Client: The target is a DUF3168 domain-containing protein from Mesorhizobium.

Target sequence: MSAVSLTVNALLEDAGIGALVARRVVPYPIPLKMSLPAIAVAMNAEAETYLLAGASQYPETSVQIHCIATKAGEATDLGEAVKVALRDLHYTTGGADALFSKEPLDFTDFADDLSTHRRVMSFAVRWR

Starting nanobody, numbered sequentially: EVQLVESGGGLVQAGGSLRLSCVASGIILDDDAVAWYRQPPGNERDWVATIVDPNTVYADSVKGRFTVSRDNAKNTLYLQMNSLEPEDTATYYCWDFDRMIWGQGTLVTVSS

Predicted complex (target, then binder):
């Protein structure tokens, strides 16, 4: 189970996220014709944490959560809902066991024509 | 040598059904996030469905008509397409998000 898959499933199961985007949570890239607001999940480069006395049994990588909307306030609000859903989350599904923690990356961006706005945040995911 | 190979496309009458296959080689799909996309003639690729086991998410235009399933023993994902309409005419592709690879596509033509 990949970090992206775990993150998409965790968000799809969260009621607060569902209230805002229904089931519009997908791996990046966001489809061109998908209705907004929506969430896209991207994987950053994989990083492993090694301990000399014993290797961690939980691979660790980071995911970027792209909260995309037609209004800046919606993108910001969706980002707050994502923080509530994922920060310090212990997520178990299909035999996988994952721990989420918020990373410092958190910014907003917009398309050149101001038609779309996004909030991008990063989370570390450790899973087995 | 890592490949996704789609098959099962063809000509079908409106209202008919087809089942597409996406067979992986060189990788195991069990844990990968996979999507079906389609590209109508002369248009951009449109998203159809995303499979992130145990969840599947469908585009509104296909919800209720298309169903994704998996056979892990055959390393294969399926797209069952029912109640086909001429607007479903497209080349259908599978995409593996973890490996960042496309299949070659299989053409579906729906006649009126």
């Amino acid at each position: 189970m990949s970090a992206v898959s775990l993150t998409v499933n965790a968000l799809l199961e969260d009621a607060g996220i569902g209230a805002l985007v229904a089931r519009r949570v997908v791996p990046y890239p966001i489809p061109l014709k998908m209705s907004l607001p929506a969430i896209a999940v991207a994987m950053n480069a994989e990083a492993e944490t090694y301990l000399l006395a014993g290797a961690s049994q939980y691979p660790e990588t980071s995911v970027q959560i792209h909260c995309i909307a037609t209004k800046a306030g919606e993108a910001t609000d969706l980002g707050e809902a994502v923080k509530v859903a994922l920060r310090d989350l212990h997520y178990t599904t299909g035999g996988a066991d994952a721990l989420f923690s918020k990373e410092p990356l958190d910014f907003t961006d917009f398309a050149d024509d101001l038609s779309t706005h996004r909030r991008v945040m990063s989370f570390a995911v450790r899973w087995r | 040598e890592v490949q996704l190979v789609e098959s099962g496309g063809g000509l079908v009458q409106a209202g008919g059904s087809l089942r597409l296959s996406c067979v992986a080689s060189g990788i195991i799909l069990d844990d990968d996030a996979v999507a079906w996309y389609r590209q109508p003639p002369g248009n951009e690729r449109d998203w159809v469905a995303t499979i992130v086991d145990p969840n599947t998410v469908y585009a509104d235009s296909v919800k209720g008509r298309f169903t994704v399933s998996r056979d892990n023993a055959k390393n294969t994902l399926y797209l069952q397409m029912n109640s086909l309409e001429p607007e479903d005419t497209a080349t259908y592709y599978c995409w593996d998000f973890d490996r960042m690879i496309w299949g070659q596509g299989t053409l579906v033509t729906v006649s009126s």

Consultant: All structures and outcomes here are computed predictions, with no experimental check.

Client: What does P54→K + V57→A do in the binder's CDR2?

Consultant: The mutant is a poorer predicted binder, so the start remains the baseline. P54 grazes target N9 and T93, while V57 rests against target L12 and R23. Alanine may give up that packing, but the mutant has no reliable pose and the two mutations cannot be separated.

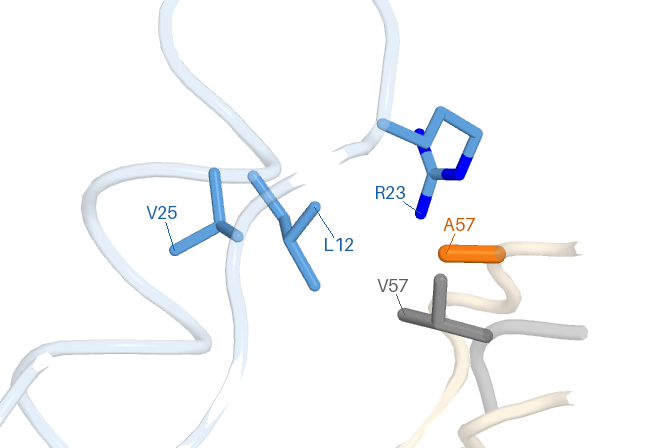
V57→A near target L12, R23 and V25, with the old side chain gray, the new one orange and target residues blue. Only one of the repeated predictions is pictured each time, with dashes for its possible hydrogen bonds; the description keeps to bonds found in a majority of the models.

Client: And D31→A + N55→R, in CDR1 and CDR2?

Consultant: The predicted effect is negative. In the baseline, D31 lies against target M1, and N55 hydrogen-bonds to target N9 and touches L12. A long arginine may not fit there, though the mutant's placement is too uncertain to tell.

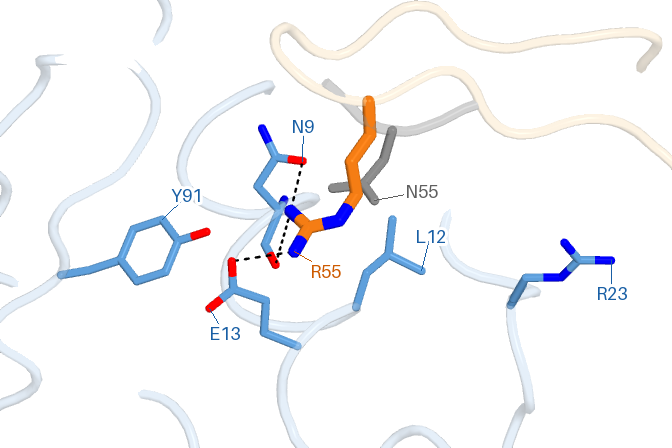
N55→R with target N9, L12, E13 and R23.

Client: What about V57→Y together with a CDR3 mutation, as V57→Y + F97→N?

Consultant: It comes out behind in the prediction, with no dependable pose. Tyrosine might crowd target L12 and R23, while asparagine removes the ring that F97 lays against target P27. Either could be responsible.

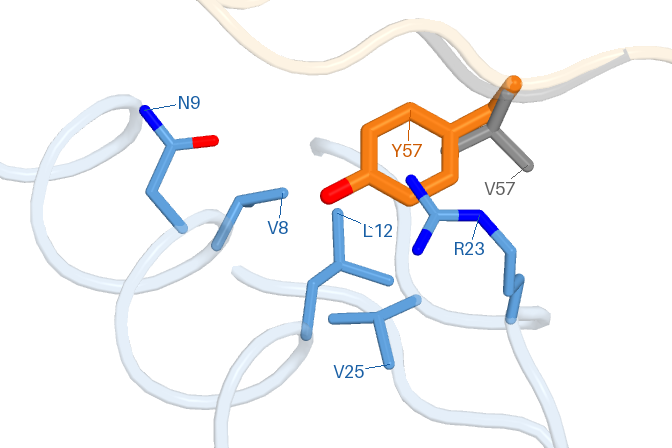
V57→Y laid onto the baseline's pose, near target L12, R23 and V25.

Client: How does A33→D in CDR1 fare?

Consultant: It is computed to be favorable and becomes the baseline. Alanine hardly reaches target S5 and P27, whereas aspartate hydrogen-bonds to S5, which plausibly explains the gain. Binder T50 also picks up target V26, although V52 stops packing against target N9 and D98 loses its hydrogen bond to target S2.

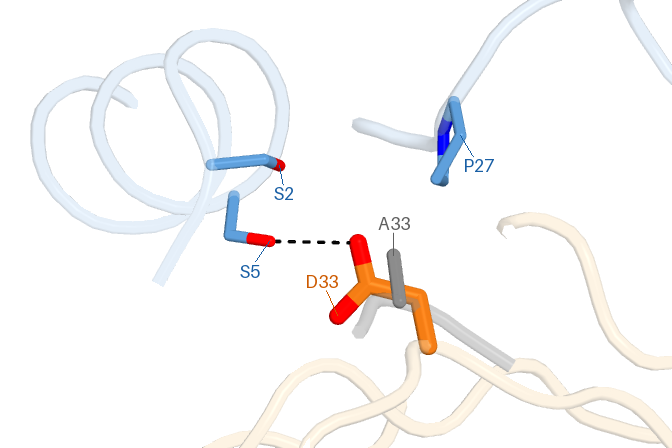
A33→D with target S2, S5 and P27.

Client: What if that position takes D33→T?

Consultant: That is expected to be a much weaker binder, so D33 stays. No trustworthy pose emerges. Threonine can form hydrogen bonds, but it is branched and uncharged, and may be unable to meet target S5 as aspartate does.

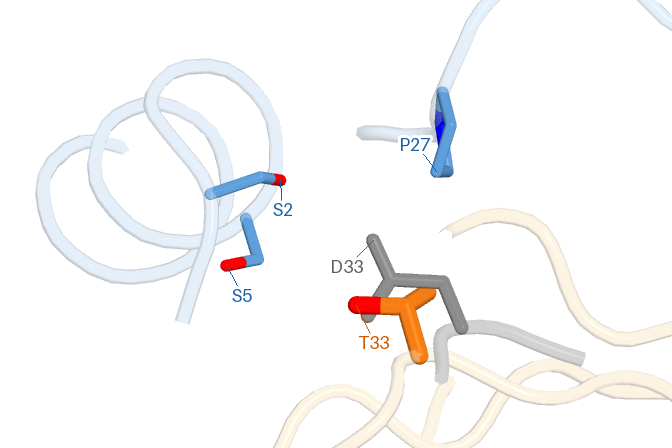
D33→T beside target S2, S5 and P27.

Client: And N55→L in CDR2?

Consultant: The predicted effect is strongly negative. In this baseline, N55 hydrogen-bonds to target N9 and R23 and leans on L12. The mutant cannot be placed reliably, but a bulky nonpolar side chain probably suits this partly polar spot badly.

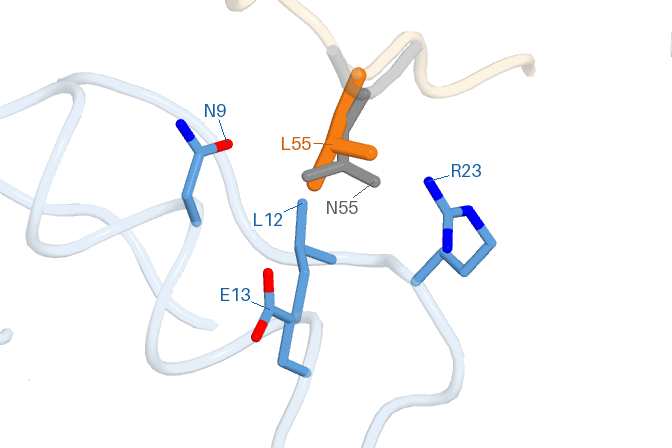
N55→L among target N9, L12, E13 and R23.

Client: What does F97→Y do in CDR3?

Consultant: It gives a better predicted binder and is carried forward. Both rings sit against target P27, as aromatic rings often do with proline. The added hydroxyl shows no new partner, so the contacts do not explain the gain.

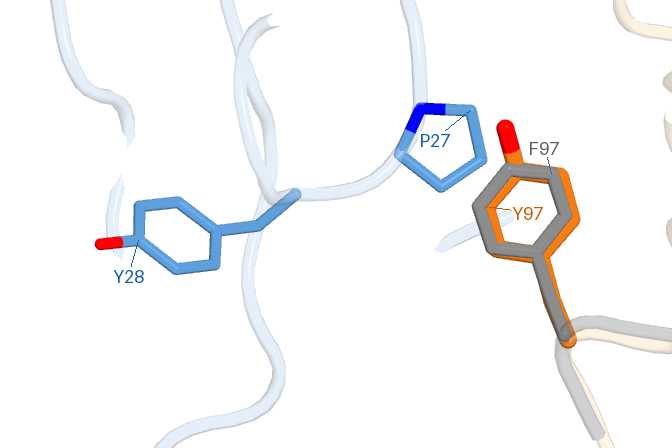
F97→Y with target P27 and Y28.

Client: How about D33→E + V52→L, in CDR1 and CDR2?

Consultant: This mutant falls far behind in the prediction. E33 still hydrogen-bonds to target S5, and L52 covers target S5, V8 and P27 as valine does. Hydrogen bonds even appear from the L52 backbone to target N9 and from binder N55 to target E13, while V57 loses target V26. The contacts hardly account for the drop; perhaps one or both longer side chains strain a snug fit.

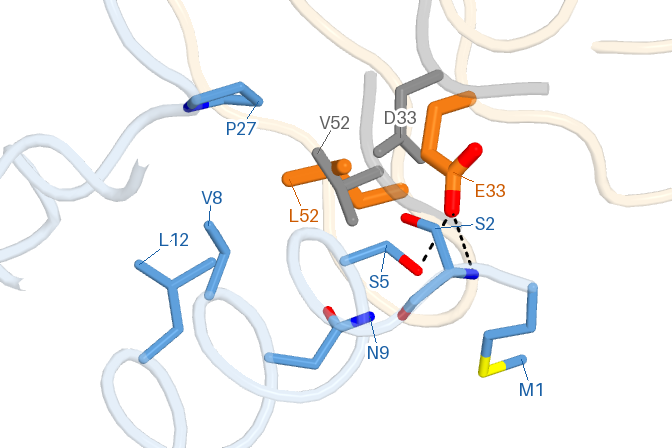
D33→E + V52→L with target S5, V8, N9 and P27.

Client: And D53→H + D98→Y, in CDR2 and CDR3?

Consultant: Predicted binding is about unchanged, and the baseline stays. Binder position 53 bonds to target N9 through its backbone, which histidine also supplies. Neither residue at binder position 98 has a lasting target contact.

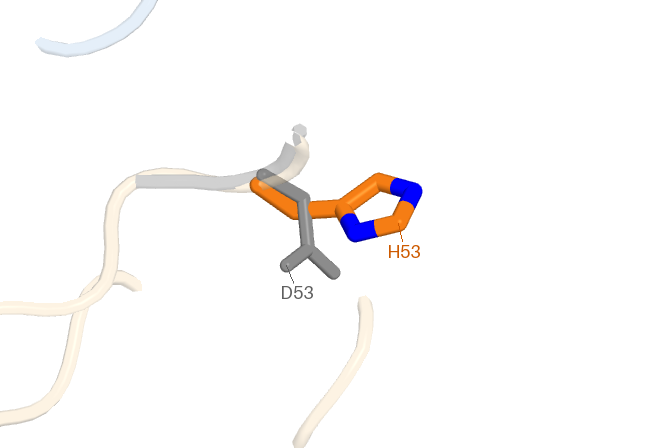
D53→H, with no target residue close enough to draw.

Client: What happens with V34→L + N55→A, in CDR1 and CDR2?

Consultant: The pair comes out ahead in the prediction and becomes the baseline. Neither V34 nor L34 steadily touches the target. A55 gives up asparagine's contacts with target R23 and L12, but bonds to N9 through its backbone. Binder V52 gains a backbone bond to N9 too, and D33 settles against target P27. Meanwhile, V57 loses target L12 and V26, and binder D60 loses its bond to target S35.

Given the arginine and leucine results, a small residue at 55 may let the loop's backbone approach N9, though L34 could also contribute.

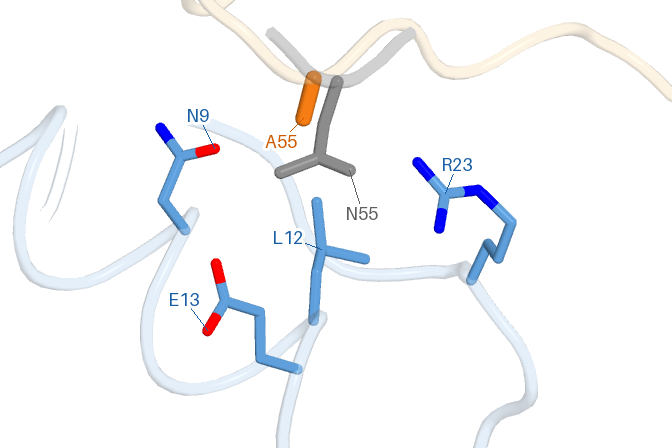
N55→A near target N9, L12, E13 and R23.

Client: What about P54→I + D98→N?

Consultant: It is computed to be unfavorable. Isoleucine loses proline's light touch on target N9 and T93, and N98 only brushes target S2. Binder D53 and A55 both lose their backbone bonds to N9. New contacts from binder D53, V57 and D60 to target M1, V26 and S35, respectively, apparently do not compensate.

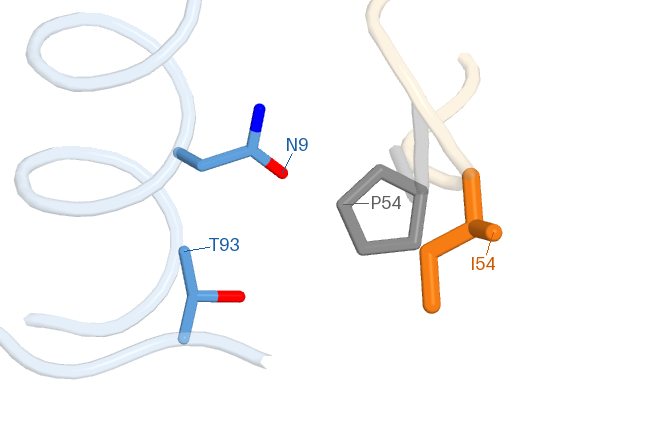
P54→I with target N9 and T93.

Client: And V57→D + Y97→V?

Consultant: That is a far poorer predicted binder, with no credible pose. V57 rests against target R23, and Y97 against target P27. Aspartate might seem a natural partner for arginine, but it replaces a nonpolar surface, and valine removes the ring. Either loss could matter.

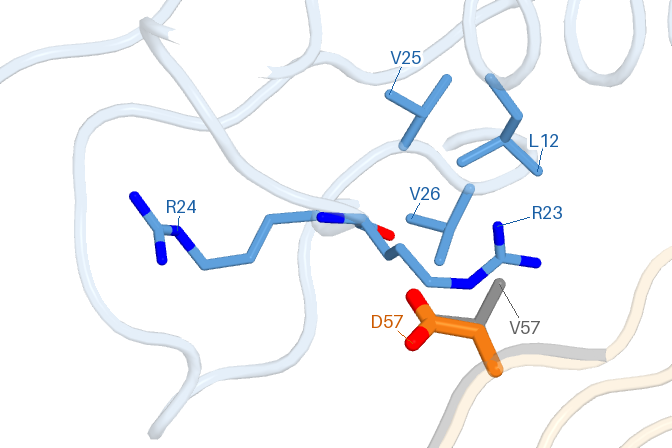
V57→D laid onto the baseline's pose, near target L12, R23, R24 and V26.

Client: What does P54→I do alone?

Consultant: The predicted effect is negative, so this mutation is a setback even without D98→N. The same two backbone bonds to target N9 vanish, while binder V57 and D60 regain target V26 and S35. Proline makes little contact itself, so its rigid ring probably helps by shaping the loop.

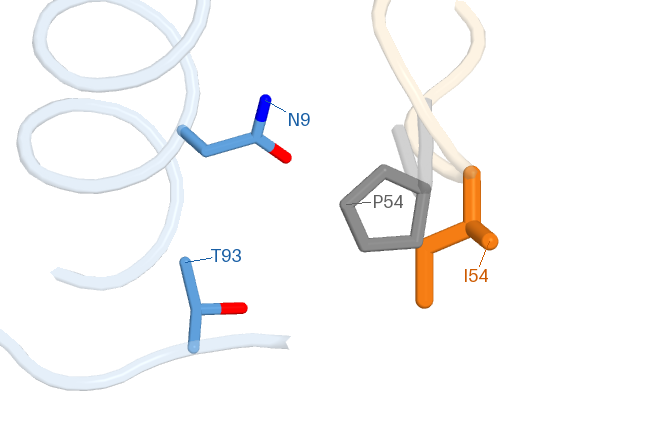
P54→I as a single mutation, beside target N9 and T93.

Client: How does D53→E + Y97→N fare?

Consultant: It is expected to be a much weaker binder. E53 keeps the backbone bond to target N9, while N97 trades packing against target P27 for a hydrogen bond to the backbone of target Y28. The missing ring is the likelier cause, although it is not isolated here.

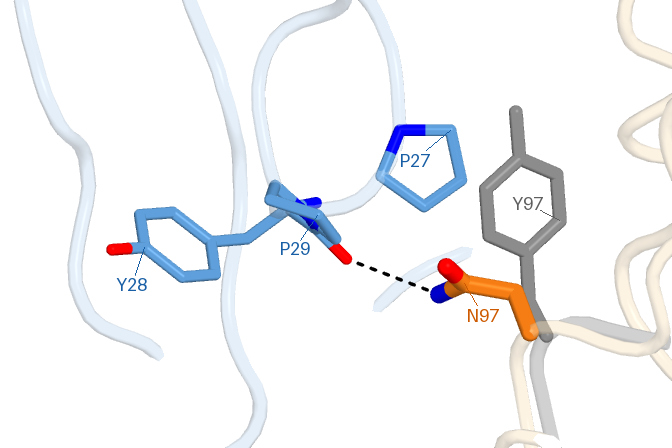
Y97→N with target P27, Y28 and P29.

Client: And L29→I in CDR1?

Consultant: It comes out about level in the prediction and is not kept. Neither side chain makes a persistent target contact, which fits a neutral swap.

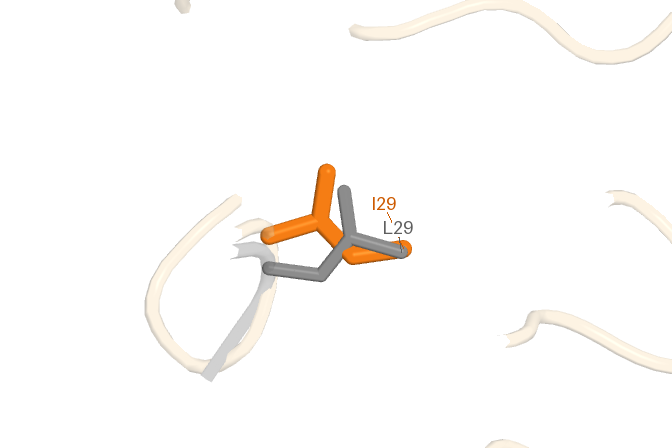
L29→I, with no target residue near enough to show.

Client: What about P54→L + Y97→F?

Consultant: The pair is computed to be highly unfavorable. L54 has no stable target contact, and binder D53 and A55 lose their backbone bonds to target N9, as with isoleucine. F97 still meets target P27 but undoes an earlier gain, so both mutations may contribute.

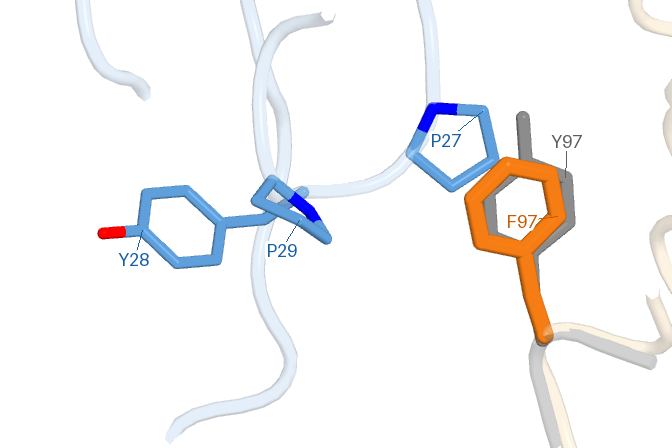
Y97→F beside target P27, Y28 and P29.

Client: Which design is best overall?

Consultant: The one carrying A33→D + V34→L + N55→A + F97→Y. It is a far better predicted binder than the start, and its interface is modelled with confidence.

Final sequence: EVQLVESGGGLVQAGGSLRLSCVASGIILDDDDLAWYRQPPGNERDWVATIVDPATVYADSVKGRFTVSRDNAKNTLYLQMNSLEPEDTATYYCWDYDRMIWGQGTLVTVSS

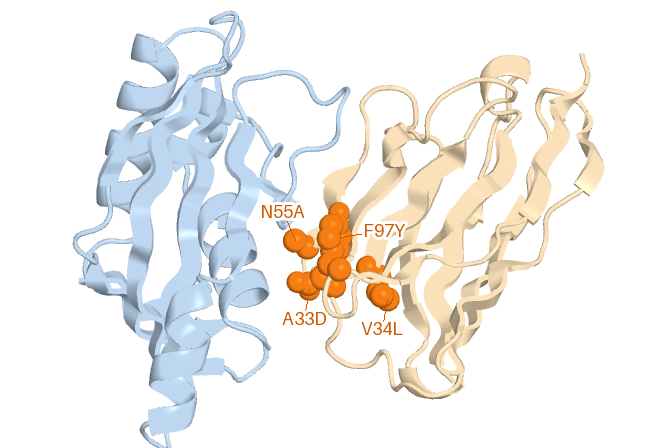
The whole final complex, with the target pale blue, the binder pale orange and side chains that differ from the start as orange spheres.

Client: So what does this target want from a binder?

Consultant: The predictions favor surrounding target P27 with an aromatic ring at binder position 97, preferably tyrosine, along with aspartate at 33 and valine at 52, which also covers target S5 and V8. They favor a CDR2 whose backbone bonds to target N9 from positions 52, 53 and 55, apparently helped by proline at 54 and a small residue at 55.

Binder T56 and V57 hold target R23 through a backbone bond and packing. In the framework, D46 forms a salt bridge with target K33, and W47 lies against target P31 and M34, though no mutant probes positions 46, 47 or 56.

The predictions argue against replacing P54, putting threonine at 33 or adding bulk at 55. On the weaker evidence of paired mutations, they also discourage replacing V57, lengthening 33 and 52 together, and removing the ring at 97.